The target is an ABM domain-containing protein.

Target sequence: MIRFRVGEAVQREFGPRLAAAVEVLSRQKGFVAARTGRNVDDPELLALTMEWENVGSYRRALSPFEVKMAAVPLLSEAIDEPTAYESFEAAHLP

Starting nanobody, numbered sequentially along the chain: QVQLVESGGGLVQAGGSLRLSCAASGSISDDYLWGWYRQAPGKQRELVATIDSGGRILYADSVKGRFTISRDNAKNTVYLQMNSLKPEDTAVYYCRHIDINRPGIPGYWGQGTQVTVSS

Backbone model:
């Protein structure tokens, strides 16, 4: 889950950038799905969720030059927080 | 953490040249983007030139043939050689380093250096 703080005045310009980044990432090996969302209580808070076959697939997807040009600069604008999660079954938590 | 120290900006006549430098301190990974952006008054910040860890380079169309980005790995420094400067190149130039190998893909900005090209 990757969150962005985007002022309402610039969201029209941000949206196409986000779409282009997802498009390039969606062509990479191991990509499963992506979703975009806006926080209902804070309209400047946007989210990109992506599903990959594994963390390694996501990390390798960032190395091609096409992805570095089209997606990496946008991803680096995200809120500085942990963004990578692995799946687990809730019954396995203590 | 990466800190970026920019230098080389100033006032120059049209047709002149300037060389910008951006030195990085701290730990730099082996997979990154490093480059220059600029922002003119009333305009959005735009990419000027970028180089990746493998030495691959992209230039904005407006600067191709006039600007050259280069890297000195021993000094952890990236340079922007700006030749044949035009008044439309007047902007604040920002260095940016993006560390692809670190969690969160952290991006760092320099504080910017003013380039002013007079006619």
């Amino acid at each position: 889950m990757i969150r962005f703080r985007v002022g309402e005045a610039v969201q029209r310009e941000f949206g196409p950038r986000l779409a282009a980044a997802v498009e390039v990432l969606s062509r990479q090996k191991g990509f499963v799905a992506a979703r975009t969302g806006r926080n209902v209580d804070d309209p400047e808070l946007l989210a990109l969720t992506m599903e990959w076959e594994n963390v390694g697939s996501y990390r390798r997807a960032l190395s091609p030059f096409e992805v570095k040009m089209a997606a990496v600069p946008l991803l680096s604008e995200a809120i500085d927080e942990p963004t990578a999660y692995e799946s687990f079954e809730a019954a396995h938590l203590p | 953490q990466v800190q970026l120290v920019e230098s080389g900006g100033g006032l120059v006549q049209a047709g002149g040249s300037l060389r910008l430098s951006c030195a990085a301190s701290g730990s730099i990974s082996d997979d990154y983007l490093w480059g220059w952006y600029r922002q003119a008054p009333g305009k959005q910040r735009e990419l000027v030139a970028t180089i990746d860890s493998g030495g691959r380079i992209l230039y904005a169309d407006s600067v191709k043939g006039r600007f050259t980005i280069s890297r000195d790995n021993a000094k952890n420094t990236v340079y922007l050689q700006m030749n044949s400067l035009k008044p439309e190149d007047t902007a604040v130039y920002y260095c940016r380093h993006i560390d692809i190998n670190r969690p969160g893909i952290p991006g760092y900005w320099g504080q910017g250096t003013q380039v002013t090209v007079s006619s």

All structures and outcomes here are model-based predictions, untested by experiment.

Would D31L with L33I be considered an affinity-maturing change?

Prediction: No, it erodes affinity severely. In CDR1, Asp31 forms a salt bridge with the target's Lys68 and a hydrogen bond to its Ser63, while Leu33 rests against its Lys68, Met69, Val72 and Pro73. Leucine cannot replace those polar bonds, and isoleucine branches differently, so either mutation could explain why no reliable pose emerges.

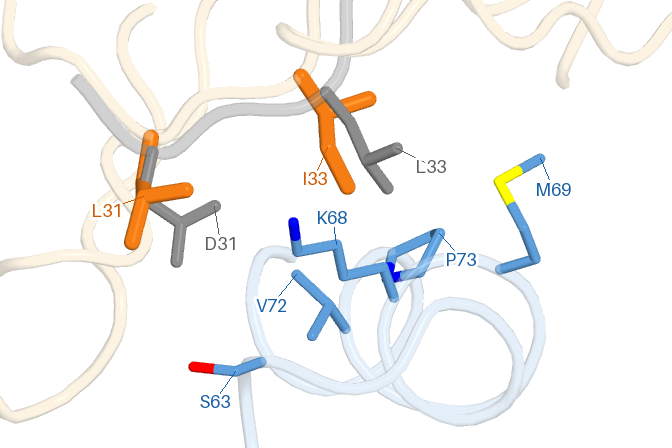
D31L and L33I beside target Ser63, Lys68 and Met69, with old side chains gray, new ones orange and target residues blue. Each close-up shows one of several predicted models, with close polar atoms joined by dashes; the text counts only contacts that most of the models share.

What do W34M and G107S do to complex formation?

Prediction: They leave it essentially unaffected. Neither tryptophan nor methionine at CDR1 position 34 keeps in contact with the target, and CDR3 position 107 only grazes the target's Ser76 either way. The parent sequence, meaning the best so far, is unchanged.

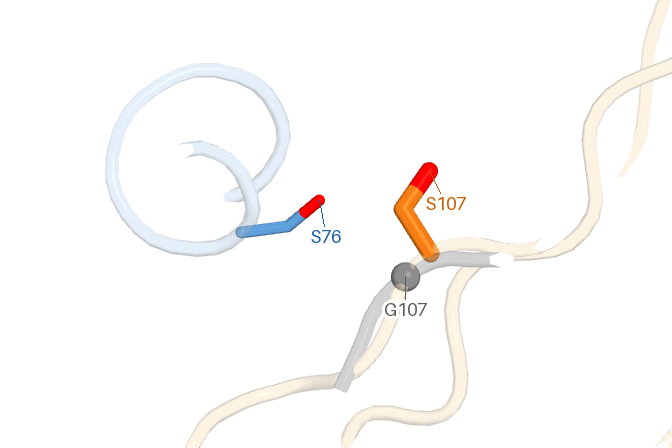
G107S beside target Ser76.

Do T50D and R56P make this binder stickier?

Prediction: No, far less sticky. In CDR2, Thr50 touches the target's Met69, and Arg56 lies against its Phe65 and bonds to its Ser63 backbone. Proline loses that hydrogen bond donor and constrains the loop, while aspartate puts charge beside a nonpolar residue. The variant cannot be placed confidently, and the two effects cannot be separated.

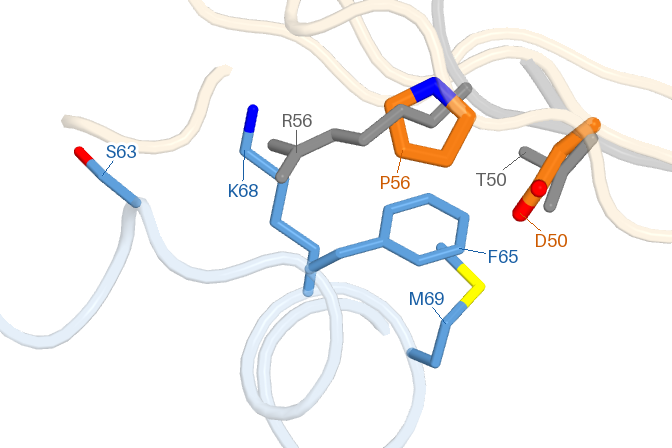
T50D and R56P laid onto the earlier pose, near target Ser63, Phe65 and Met69.

Would G104H with G107S mature affinity?

Prediction: Yes, it does. Both CDR3 glycines only brush the target. His104 now hydrogen-bonds to the target's Asp80, and Ser107 to its Ser76, which also engages the binder's Ile105. Since G107S made little difference earlier, histidine may be the driver, though it is never tried alone. Both mutations enter the parent sequence.

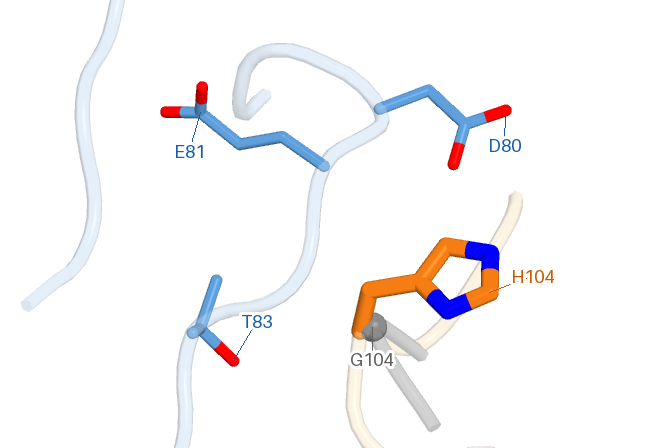
G104H near target Asp80 and Thr83.

How does D31Y affect complex formation?

Prediction: It is disfavoured. Tyr31 hydrogen-bonds to the target's Ser63 but gives up aspartate's salt bridge with its Lys68. A neutral ring seems a poor substitute for negative charge here, and the step is discarded.

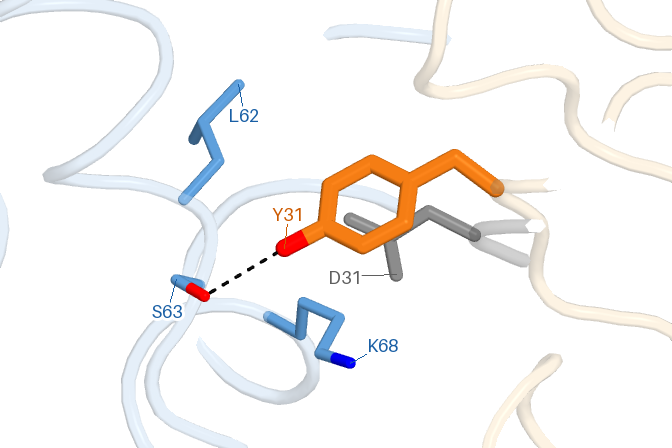
D31Y beside target Ser63 and Lys68.

Does R96S make the binder stickier?

Prediction: No, less sticky. Arg96 in CDR3 lies against the target's Pro73 and bonds to its backbone, whereas serine is apparently too short to reach. The binder's Leu33 also loses touch with target Val72 and Pro73. Arginine stays.

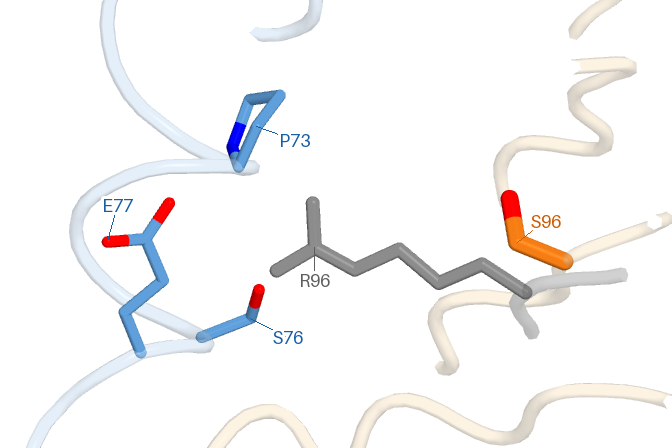
R96S near target Pro73 and Ser76.

Is I100R an affinity-maturing change?

Prediction: No, it erodes affinity sharply. Ile100 in CDR3 nestles among the target's Leu62, Lys68 and Val72. Arginine probably forces a long, positive side chain into a largely nonpolar spot beside a lysine. No dependable pose results.

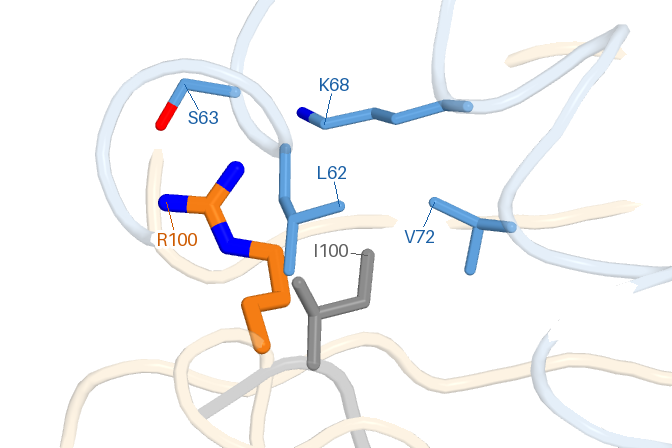
I100R among target Leu62, Lys68 and Val72.

What does I98L do to complex formation?

Prediction: It is disfavoured. Ile98 in CDR3 meets the target's Pro73 and Ser76, but leucine keeps only Pro73, and the binder's Leu33 again slips off target Val72 and Pro73. These isomers are similarly hydrophobic, so shape is the likely difference. Isoleucine stays.

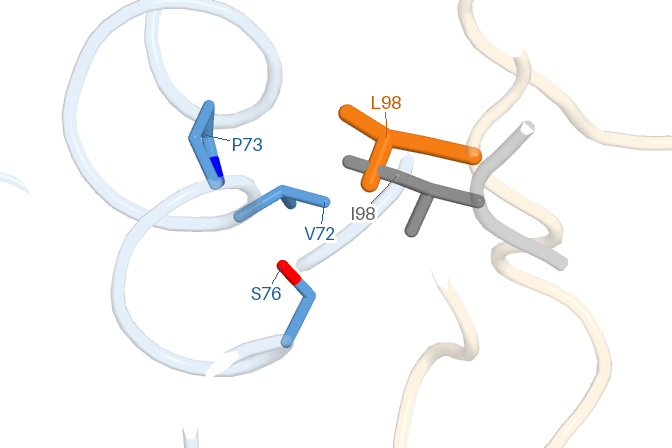
I98L beside target Val72, Pro73 and Ser76.

Do D52G and I100L make the binder stickier?

Prediction: No, much less sticky. Asp52 in CDR2 sits against the target's Phe65 and forms a salt bridge with its Lys68. Glycine removes that side chain, while Leu100 reshapes the group that fits against target Leu62 and Val72. Either could account for the lack of a credible pose.

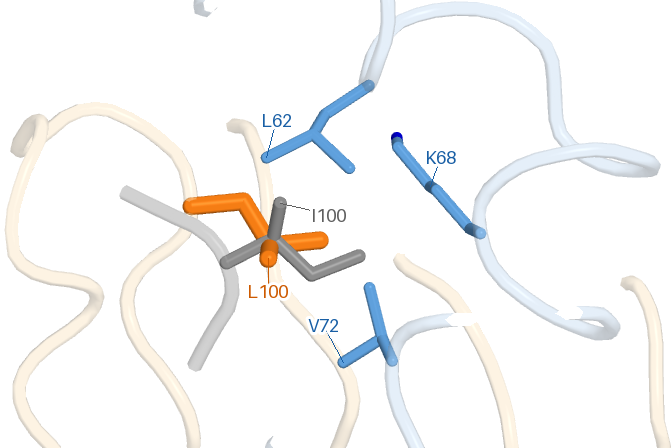
I100L near target Leu62, Lys68 and Val72.

Would I98L with P106L mature affinity?

Prediction: No, it erodes affinity. Leu98 again loses the target's Ser76. In CDR3, Pro106 only skims that serine, and Leu106 finds no lasting partner. The result resembles I98L alone, and neither mutation is kept.

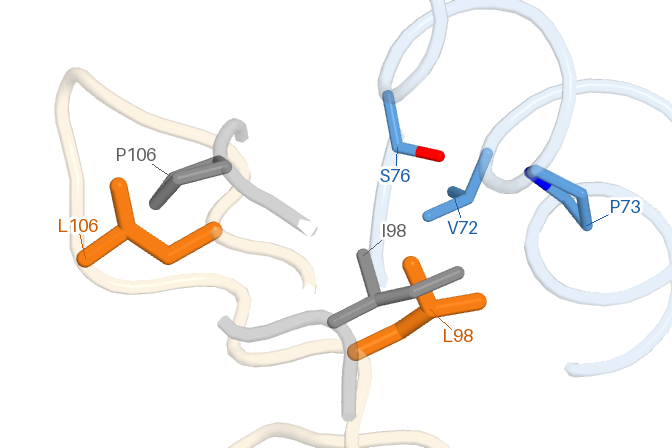
I98L and P106L near target Pro73 and Ser76.

How does L58Y affect complex formation?

Prediction: It is favoured. Leu58 in CDR2 touches only the target's Met69, while tyrosine also reaches its Phe65. The broad ring plausibly covers this nonpolar patch better, even though the binder's Leu33 leaves that methionine. L58Y joins the parent sequence.

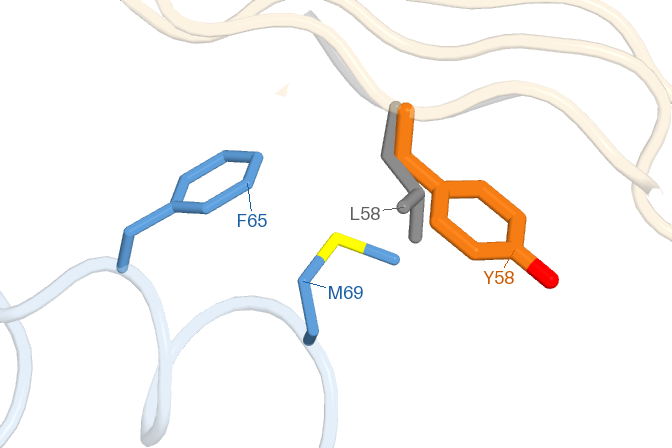
L58Y against target Phe65 and Met69.

Does R96G make the binder stickier?

Prediction: No, far less sticky. Glycine loses arginine's packing and hydrogen bond at the target's Pro73, and the binder's Ile98 loses that proline too. As with serine, missing reach is a likely cause, perhaps compounded by a floppier backbone.

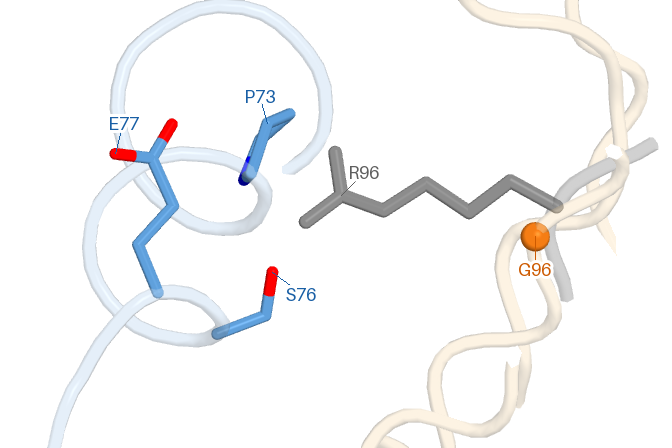
R96G near target Pro73 and Ser76.

Would P103V with P106R be considered affinity-maturing?

Prediction: Yes, it matures affinity. Both CDR3 prolines make only glancing contact. Val103 settles against the target's Val55, Tyr58 and Arg59, and Arg106 forms a salt bridge with its Asp80. Nonpolar packing and charge pairing may both contribute, and both mutations enter the parent sequence.

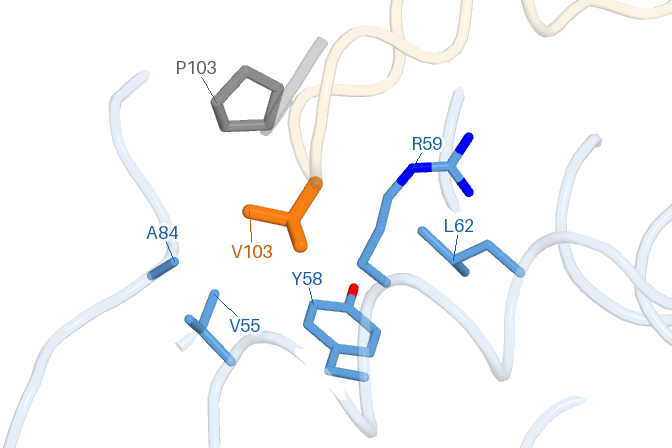
P103V against target Val55, Tyr58 and Arg59.

What do R56M and R96I do to complex formation?

Prediction: It is strongly disfavoured. Met56 still touches the target's Phe65 and removes a positive charge near its Lys68, but loses the bond to its Ser63 backbone. Ile96 forfeits hydrogen bonds to target Pro73 and Ser76, and the binder's Asp31 loses its Lys68 salt bridge. Earlier steps make position 96 a suspect, without clearing position 56.

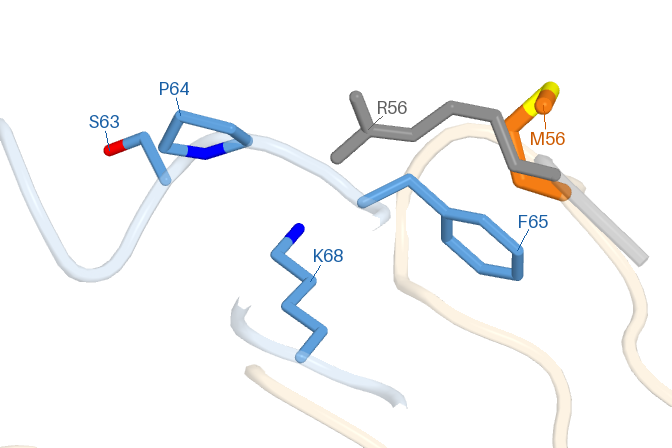
R56M near target Ser63, Phe65 and Lys68.

Does R102L make the binder stickier?

Prediction: No, much less sticky. Arg102 in CDR3 bonds through its backbone to the target's Arg59. Leucine instead leans on target Val55 and Arg59, while the binder's Val103 loses target Tyr58 and Arg59. Leucine may displace its neighbour, though the contacts do not fully explain so large a drop.

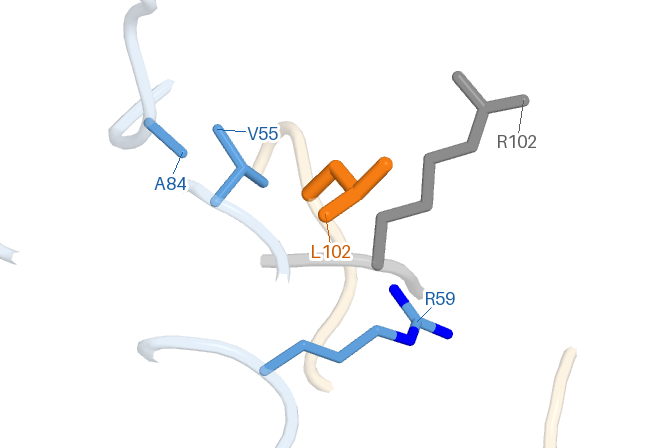
R102L near target Val55 and Arg59, with the old binder laid onto the new pose.

Would T50D with S107K mature affinity?

Prediction: No, affinity stays about flat. Asp50 keeps the target's Met69 but loses its Phe65, and Lys107 rests on its Ser76 as serine does. The binder's Arg96 loses its hydrogen bonds, perhaps offset by new packing from Leu33 and Ile98. Tolerance of Asp50 here hints that R56P caused the earlier loss. The parent sequence stands.

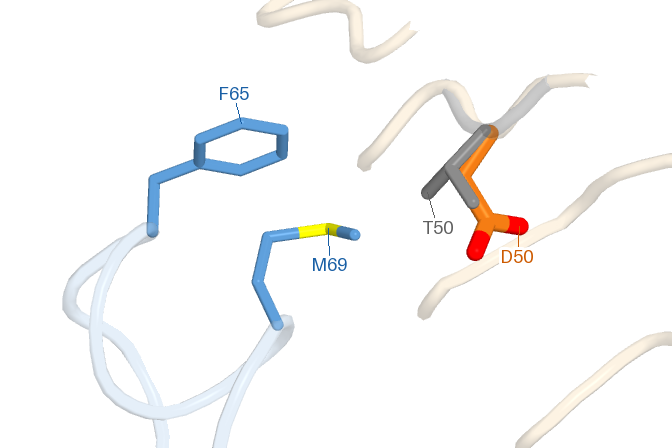
T50D beside target Phe65 and Met69.

How do I105N and R106N affect complex formation?

Prediction: It is heavily disfavoured. Ile105 in CDR3 covers the target's Leu62, Leu75 and Ser76, while asparagine touches only its Asp80. Asn106 trades the salt bridge with that aspartate for a hydrogen bond to target Ser76. Lost hydrophobic packing and lost charge could both matter.

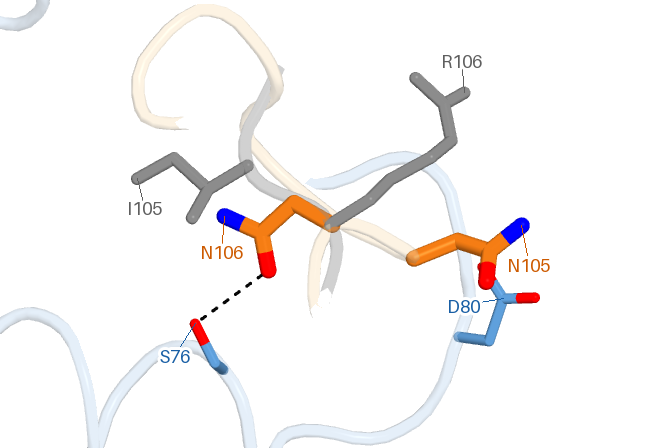
I105N and R106N near target Ser76 and Asp80, with the old binder laid onto the new pose.

Does R102Q make the binder stickier?

Prediction: No, about equally sticky. Replacing arginine's backbone bond, glutamine hydrogen-bonds to the target's Arg59 and lies against it. Set beside R102L, this suggests that polarity matters more here than positive charge. Arg102 is retained.

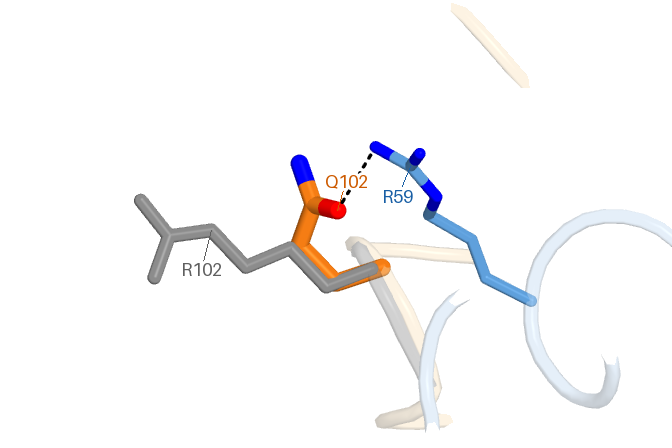
R102Q beside target Arg59.

The best design carries L58Y, P103V, G104H, P106R and G107S. It is predicted to bind far better than the start, with a confidently modelled interface.

Final sequence: QVQLVESGGGLVQAGGSLRLSCAASGSISDDYLWGWYRQAPGKQRELVATIDSGGRIYYADSVKGRFTISRDNAKNTVYLQMNSLKPEDTAVYYCRHIDINRVHIRSYWGQGTQVTVSS

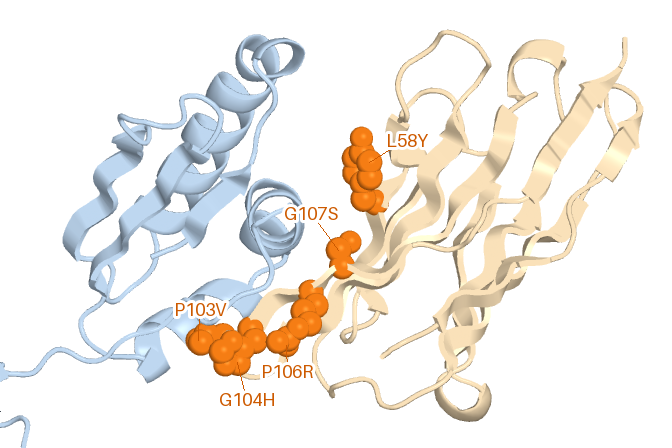
The final complex, with the target pale blue, the binder pale orange and side chains that differ from the start as orange spheres.

The predictions favour a binder that covers the target's mostly helical face with closely fitted nonpolar groups. In CDR3, that means Ile98 on target Pro73, Ile100 on target Leu62 and Val72, Val103 on target Val55 and Tyr58, and Ile105 on target Leu62 and Leu75. In CDR2, an aromatic residue at position 58 suits target Phe65 and Met69.

Around this packing, they favour acidic residues at binder positions 31 and 52 facing target Lys68, Arg96 reaching target Pro73 and Ser76, Arg106 facing target Asp80, and a polar residue at 102. The evidence for positions 52, 103, 105 and 106 comes only from paired mutations, as does that for keeping Arg56. His104 arrives in a favourable step but has no steady contact in the final model, and positions 34, 50 and 107 appear more tolerant.

The predictions argue against shortening Arg96, replacing Asp31 with a neutral residue, putting positive charge at 100, or assuming that leucine is harmless at 98 or 102.